The target is a DUF3846 domain-containing protein from Amycolatopsis.

Target sequence: MTDLQALVVTPDGEIEEKYLPASTMDFLDALHATINCDTAEAVRLGPDGRRATMWVDVDARLPMANDYATALVFAFNGDVHQRYYGTAVFLGAPDRAGDDTSLPDEAAIFLRHVMFRIKRGNLSVRNFREGDF

Starting binder sequence: MKESLLPEFSAPSGSTLRIYRKRPSEDDSDSEISKELKFVIGSNVVAIIRFYKDGSASVEEIDIELRSDDDDEIDEDDLDLADFLIDVLANR

Structure prediction before any mutation:
């Protein structure tokens, strides 16, 4: 059983390397404990959703907005449709068999580069803006 | 027009970088454009990225010197951040 390498991004912008069990049930238990949620959702990142996967609390019930996670989804996808809350866990895209994979080095470098650039200024992710443009 | 969540980035100068998204409506079915992203620092539009239905993208950078008669200068760090995000998004 090999571990999956993940990057964890907290609502205050801290990045932590974490290794999660690769087995299905151990993975879900570790993932939920890392996020502190009952149920997580997968958000597919990059062209065709194949560059990475972000896992977050599906219910958006955790108290802290994660504007870094929201900005990362925007950077990976060129779009974002919701505000994300709580700790976010970044892994690779599922393989052809549907199994979870480690975050590829290229995606990890991109994630860290985006975080570096957005943390140079004071990040402030604000509420939805209706009808702009 | 469709509701979007838009990140707002603040620089130490107090200005904000906002990114606005526009998609064509049903009335614009003939448009070659699939979406536009408008980058705004403070009150000044600094760039527009246009994404086309054929998968290409173009960037129109608005010359700061021609943008308005206002005395406000745009912070170089905000422009640098905007340029980075434009590069990331336009080369997707």
């Amino acid at each position: 059983m090999t571990d999956l390498q993940a990057l964890v991004v907290t609502p205050d912008g801290e990045i932590e390397e974490k290794y999660l069990p690769a087995s299905t049930m151990d993975f879900l238990d570790a993932l939920h404990a890392t996020i502190n949620c009952d149920t997580a959702e997968a958000v597919r990142l990059g062209p065709d959703g194949r560059r990475a996967t972000m896992w977050v609390d599906v219910d958006a019930r955790l108290p802290m907005a994660n504007d870094y996670a929201t900005a990362l989804v925007f950077a990976f996808n060129g779009d974002v449709h919701q505000r994300y809350y709580g700790t976010a866990v970044f892994l690779g895209a599922p393989d052809r068999a549907g199994d979870d994979t480690s975050l590829p080095d290229e995606a990890a470098i991109f994630l860290r580069h985006v975080m570096f650039r957005i943390k140079r200024g004071n990040l402030s992710v604000r509420n939805f803006r209706e009808g702009d443009f | 027009m469709k509701e979007s969540l838009l990140p707002e980035f603040s620089a130490p100068s107090g200005s904000t970088l906002r990114i606005y998204r526009k998609r064509p409506s049903e009335d614009d079915s003939d448009s070659e454009i699939s979406k536009e992203l408008k980058f705004v620092i403070g009150s000044n539009v600094v760039a527009i990225i246009r994404f086309y239905k054929d998968g290409s993208a173009s960037v129109e950078e608005i010359d700061i010197e021609l943008r308005s008669d206002d005395d406000d200068e745009i912070d170089e760090d905000d422009l640098d951040l905007a340029d980075f995000l434009i590069d990331v998004l336009a080369n997707r």

All structures and outcomes here are computed rather than measured, with each effect judged by comparing predicted interfaces.

Problem: What does Y20M do in the binder's second strand?

Solution: The mutant ranks worse than the starting design, which remains the current lead. Y20 only grazes target F133, yet with methionine the complex cannot be modelled reliably. So faint a contact does not explain this; the ring may support the binder's own fold.

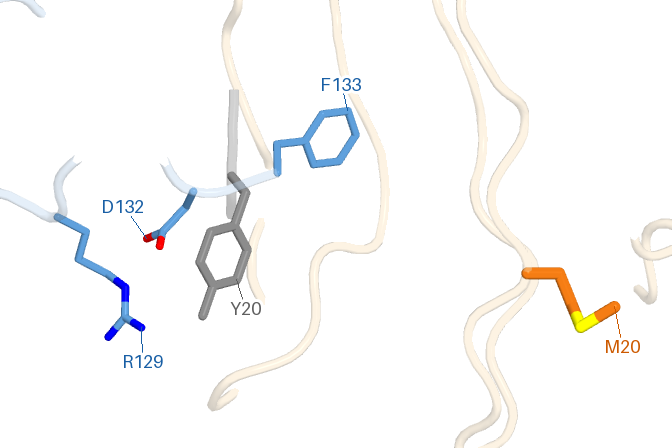
Y20M laid onto the earlier pose near target R129, D132 and F133, with the old side chain gray, the new one orange and target residues blue. Each close-up shows one of several predicted models, with close polar atoms joined by dashes; the text goes by what most predictions agree on, which may be fewer bonds.

Problem: How does L5K, in the first strand, fare?

Solution: It ranks worse. Binder L5 rests against target R83, N127 and F128, while the lysine mutant has no dependable pose. A positive charge may be unwelcome beside that arginine.

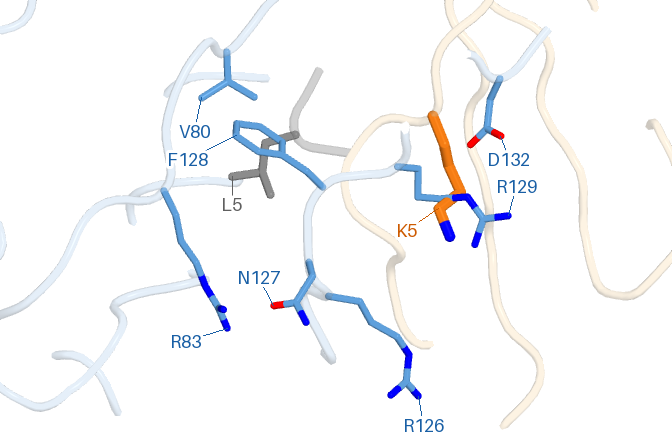
L5K laid onto the earlier pose, near target R83, N127 and F128.

Problem: What follows from K22N+R92E, in the second strand and at the chain's end?

Solution: The pair ranks worse. Binder K22 lies against target F133, and binder R92 hydrogen-bonds to the backbone of target N77. One is shortened and the other reversed in charge, but the resulting pose is too uncertain to trace, and neither mutation can be singled out.

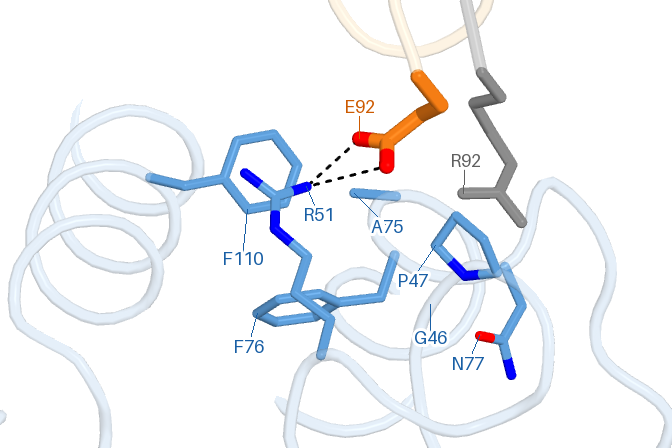
R92E near target P47, F76 and N77.

Problem: What happens with D78L in the binder's helix?

Solution: This mutant ranks far better and becomes the current lead. D78 has no lasting contact, whereas leucine packs against target L123, plausibly giving that greasy side chain a matching partner.

The first strand also shifts. Binder E8 gains a backbone hydrogen bond with target R126, binder S10 switches its backbone pairing from target N122 to S124, and binder F9 moves from target L123 to V125. Binder D80 loses a backbone hydrogen bond to target R117. The gain may owe something to this rearrangement too.

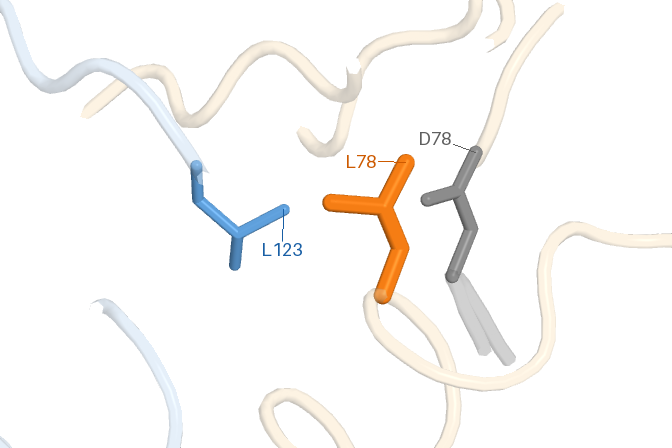
D78L beside target L123.

Problem: How do two aromatic rings, L5F+L78F, compare with the current lead?

Solution: They rank worse. Binder position 5 goes from brushing target N127, F128 and R129 to packing against H81, Q82, R83, V125 and N127. Binder F78, however, loses the leucine's contact with target L123. That loss may outweigh the added packing, though the pair leaves the cause open.

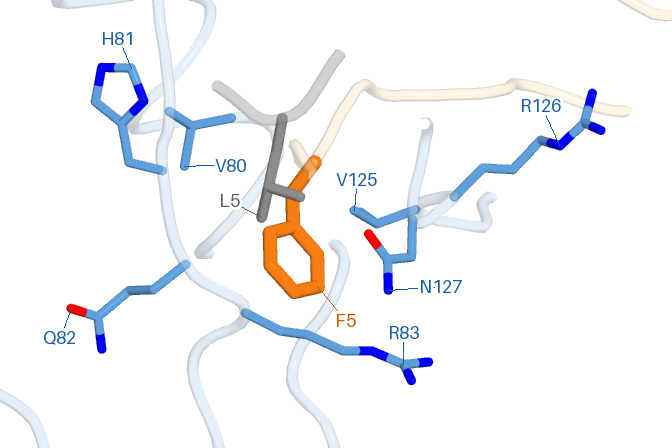
L5F among target H81, Q82, R83, V125 and N127.

Problem: What is the effect of L37V in the third strand?

Solution: The ranking holds about level, so L37 stays. The shorter valine no longer reaches target F74, and binder K35 and L85 lose contacts with target G78 and A75. Binder R92 gains a hold on target N77, which may compensate.

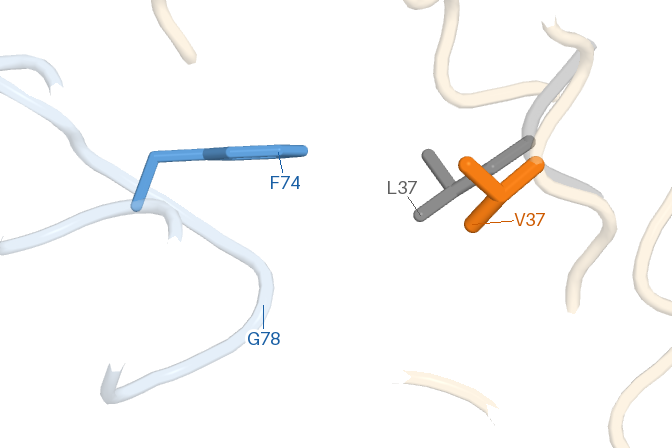
L37V near target F74 and G78.

Problem: What does L89Q do late in the helix?

Solution: It ranks about the same and is not kept. Leucine's packing against target F74 and G78 gives way to a glutamine hydrogen bond with the backbone of target A75, apparently an even trade.

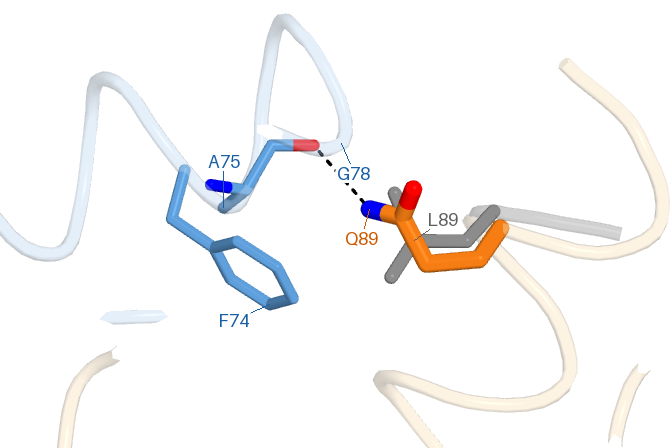
L89Q near target F74, A75 and G78.

Problem: How does V88S, also in the helix, fare?

Solution: It ranks better and joins D78L in the current lead. Serine touches target F110 just as valine does, so that contact does not explain the gain. Elsewhere, binder E3 and L6 meet target R129 and E130, and binder R92 hydrogen-bonds to the backbone of target N77. The smaller side chain may let the binder settle differently.

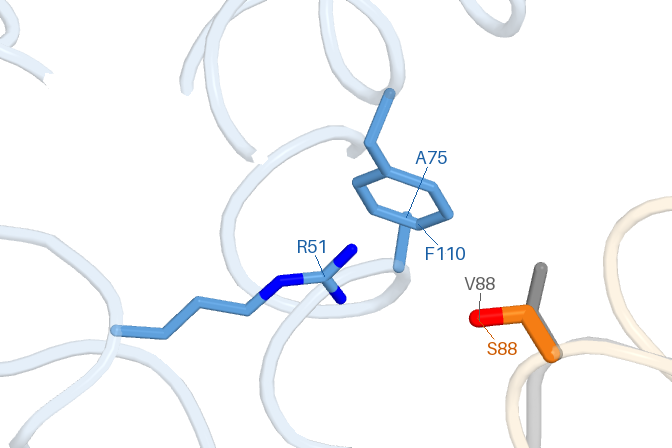
V88S near target R51, A75 and F110.

Problem: What comes of K38L in the third strand?

Solution: The ranking is essentially unchanged, and K38 stays. Lysine lies against target F133, while leucine finds no regular partner. This contact seems dispensable.

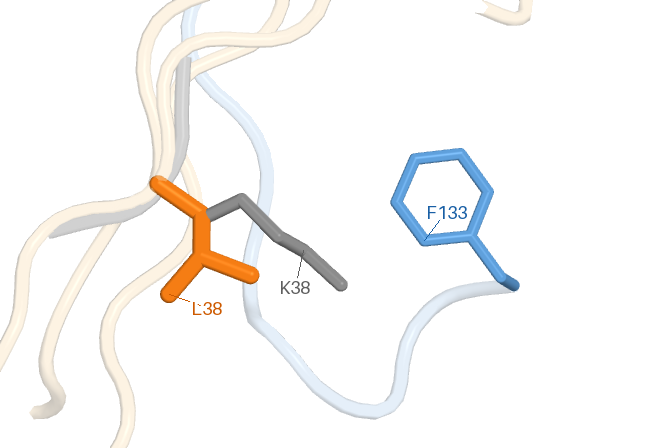
K38L near target F133.

Problem: What about L5M in the first strand?

Solution: It roughly ties with the current lead and is set aside. Methionine keeps leucine's backbone hydrogen bond with target V80 and its packing against Q82, R83, N127 and R129. It adds packing with target V80 and F128, while binder L6 loses F128. Either uncharged, nonaromatic chain appears to fit.

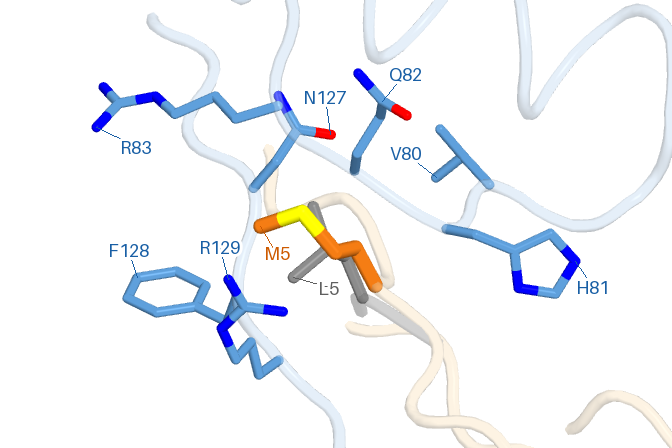
L5M among target V80, Q82, R83, N127, F128 and R129.

Problem: How does the helix respond to L89G?

Solution: The mutant ranks worse. Glycine gives up the packing against target F74 and G78 and, unlike glutamine, supplies no replacement contact. It may also loosen the helix. Farther off, binder K2 and E3 lose touch with target H81 and R129.

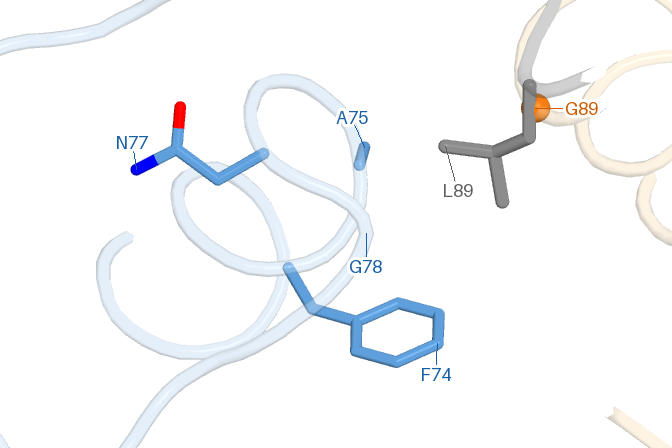
L89G near target F74, A75 and G78.

Problem: What does E8W+D77H do across the first strand and helix?

Solution: It ranks far worse. In the current lead, binder E8 forms a salt bridge and a backbone hydrogen bond with target R126, and binder D77 forms a salt bridge with target R120. The mutant yields no trustworthy pose. Removing two acids that face arginines is a plausible cause, as is tryptophan's bulk, but their shares are unknown.

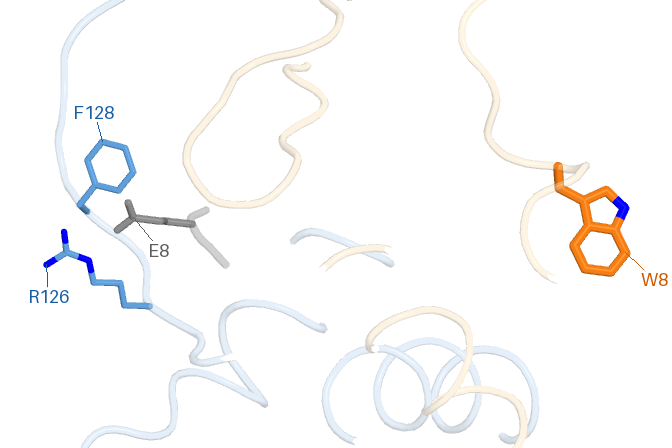
E8W laid onto the earlier pose, near target R126 and F128.

Problem: What is the result of S4E+P7L in the first strand?

Solution: The pair ranks better, and both mutations enter the current lead. S4 only skims the target, and E4 makes no persistent contact. Binder L7 keeps proline's contact with target F74 and adds A71 and N127. Binder L6 gains packing with target F74 and a backbone hydrogen bond to N127, and binder K35 gains a salt bridge with target D79, although K2 and E3 lose contacts.

Leucine offers more hydrophobic reach and suits a strand better than proline. That makes P7L a likely contributor, but it is never tested alone.

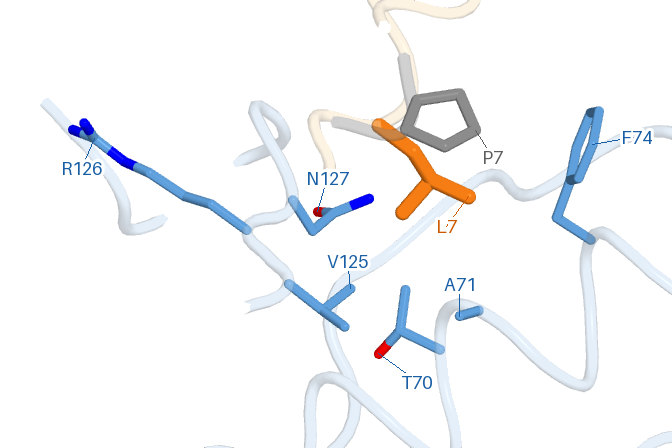
P7L near target A71, F74 and N127.

Problem: What happens with F39E in the third strand?

Solution: It ranks far worse. The ring of F39 packs against target F74, while glutamate has no stable contact. Binder I62 now meets F74, and binder E60 comes close to the like-charged target D79. Binder L6 loses its backbone pairing with target F128, and binder K35 loses its bonds to target G78 and D79. A charge in this hydrophobic cluster probably unseats the binder.

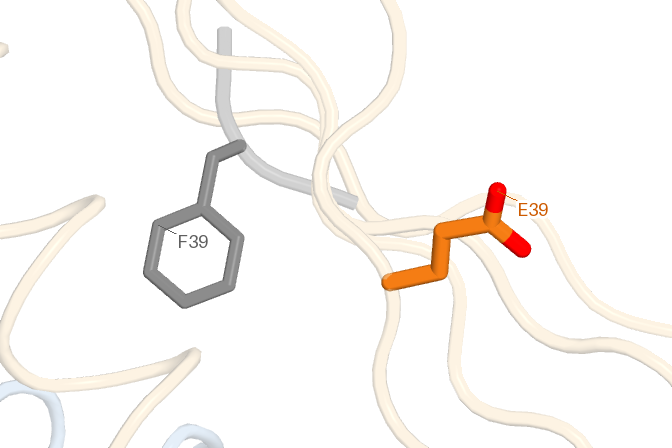
F39E with the old binder laid onto the new pose, and no target residue near enough to draw.

Problem: How do the loop mutations P12Q+R23Q fare?

Solution: They rank about level with the current lead and are not kept. Binder Q12 touches target N122 as proline does. Binder Q23 drops arginine's salt bridge with target D79, and binder D77 loses its bridge with target R120. Neither bridge seems essential here.

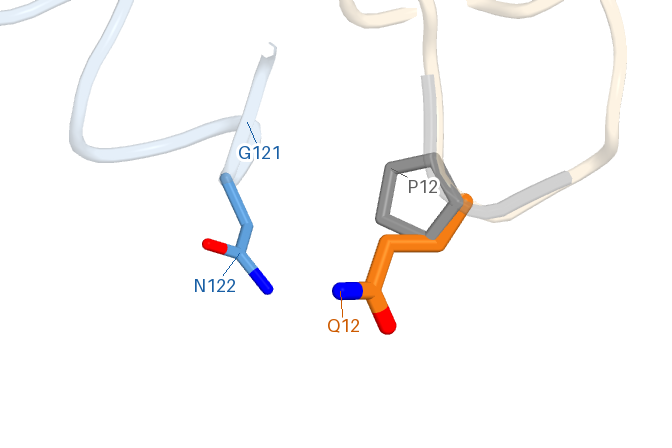
P12Q beside target G121 and N122.

Problem: What does L37Q+R92T do in the third strand and at the chain's end?

Solution: This mutant ranks worse. Binder Q37 still touches target F74 and swaps packing against G78 for a hydrogen bond to its backbone. Binder T92 keeps contact with target P47 but loses arginine's hydrogen bond to the backbone of target F76. Either that loss or a polar group beside F74 could be responsible.

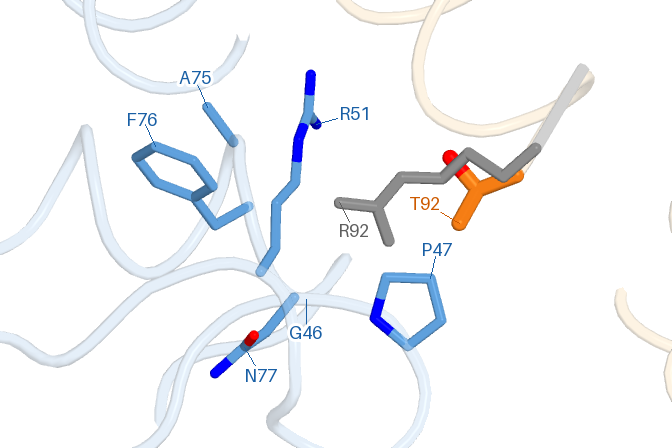
R92T near target P47, F76 and N77.

The best design overall carries S4E+P7L+D78L+V88S. It ranks far better than the start, and its interface is predicted with confidence.

Final binder sequence: MKEELLLEFSAPSGSTLRIYRKRPSEDDSDSEISKELKFVIGSNVVAIIRFYKDGSASVEEIDIELRSDDDDEIDEDLLDLADFLIDSLANR

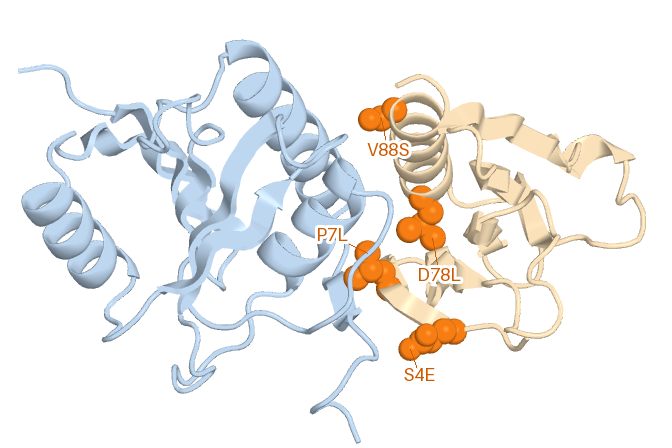
The whole final complex, with the target pale blue, the binder pale orange and the mutated side chains as orange spheres.

The predictions favor a binder whose first strand pairs with target S124 to F128 through the backbones of binder L6, E8 and S10. They also favor hydrophobic cover for target F74, supplied by binder L6, L7, I19, L37, F39 and L89, with binder F9 against target A71, I118 and V125.

Along the binder's helix, the favored pattern is leucine at 78 against target L123, serine at 88 against F110, and leucine or glutamine at 89. Binder L81 and F84 also line the target's helix around R117. Complementary charges border this packing: binder D77 and D80 face target R117 and R120, and binder R21, R23 and K35 face target D79, though not every bridge appears necessary.

The predictions argue against glutamate at binder position 39, lysine at 5, methionine at 20 and glycine at 89. They also disfavor E8W+D77H and, less sharply, L5F+L78F and both pairs that replace R92, without showing which mutation in each pair is responsible.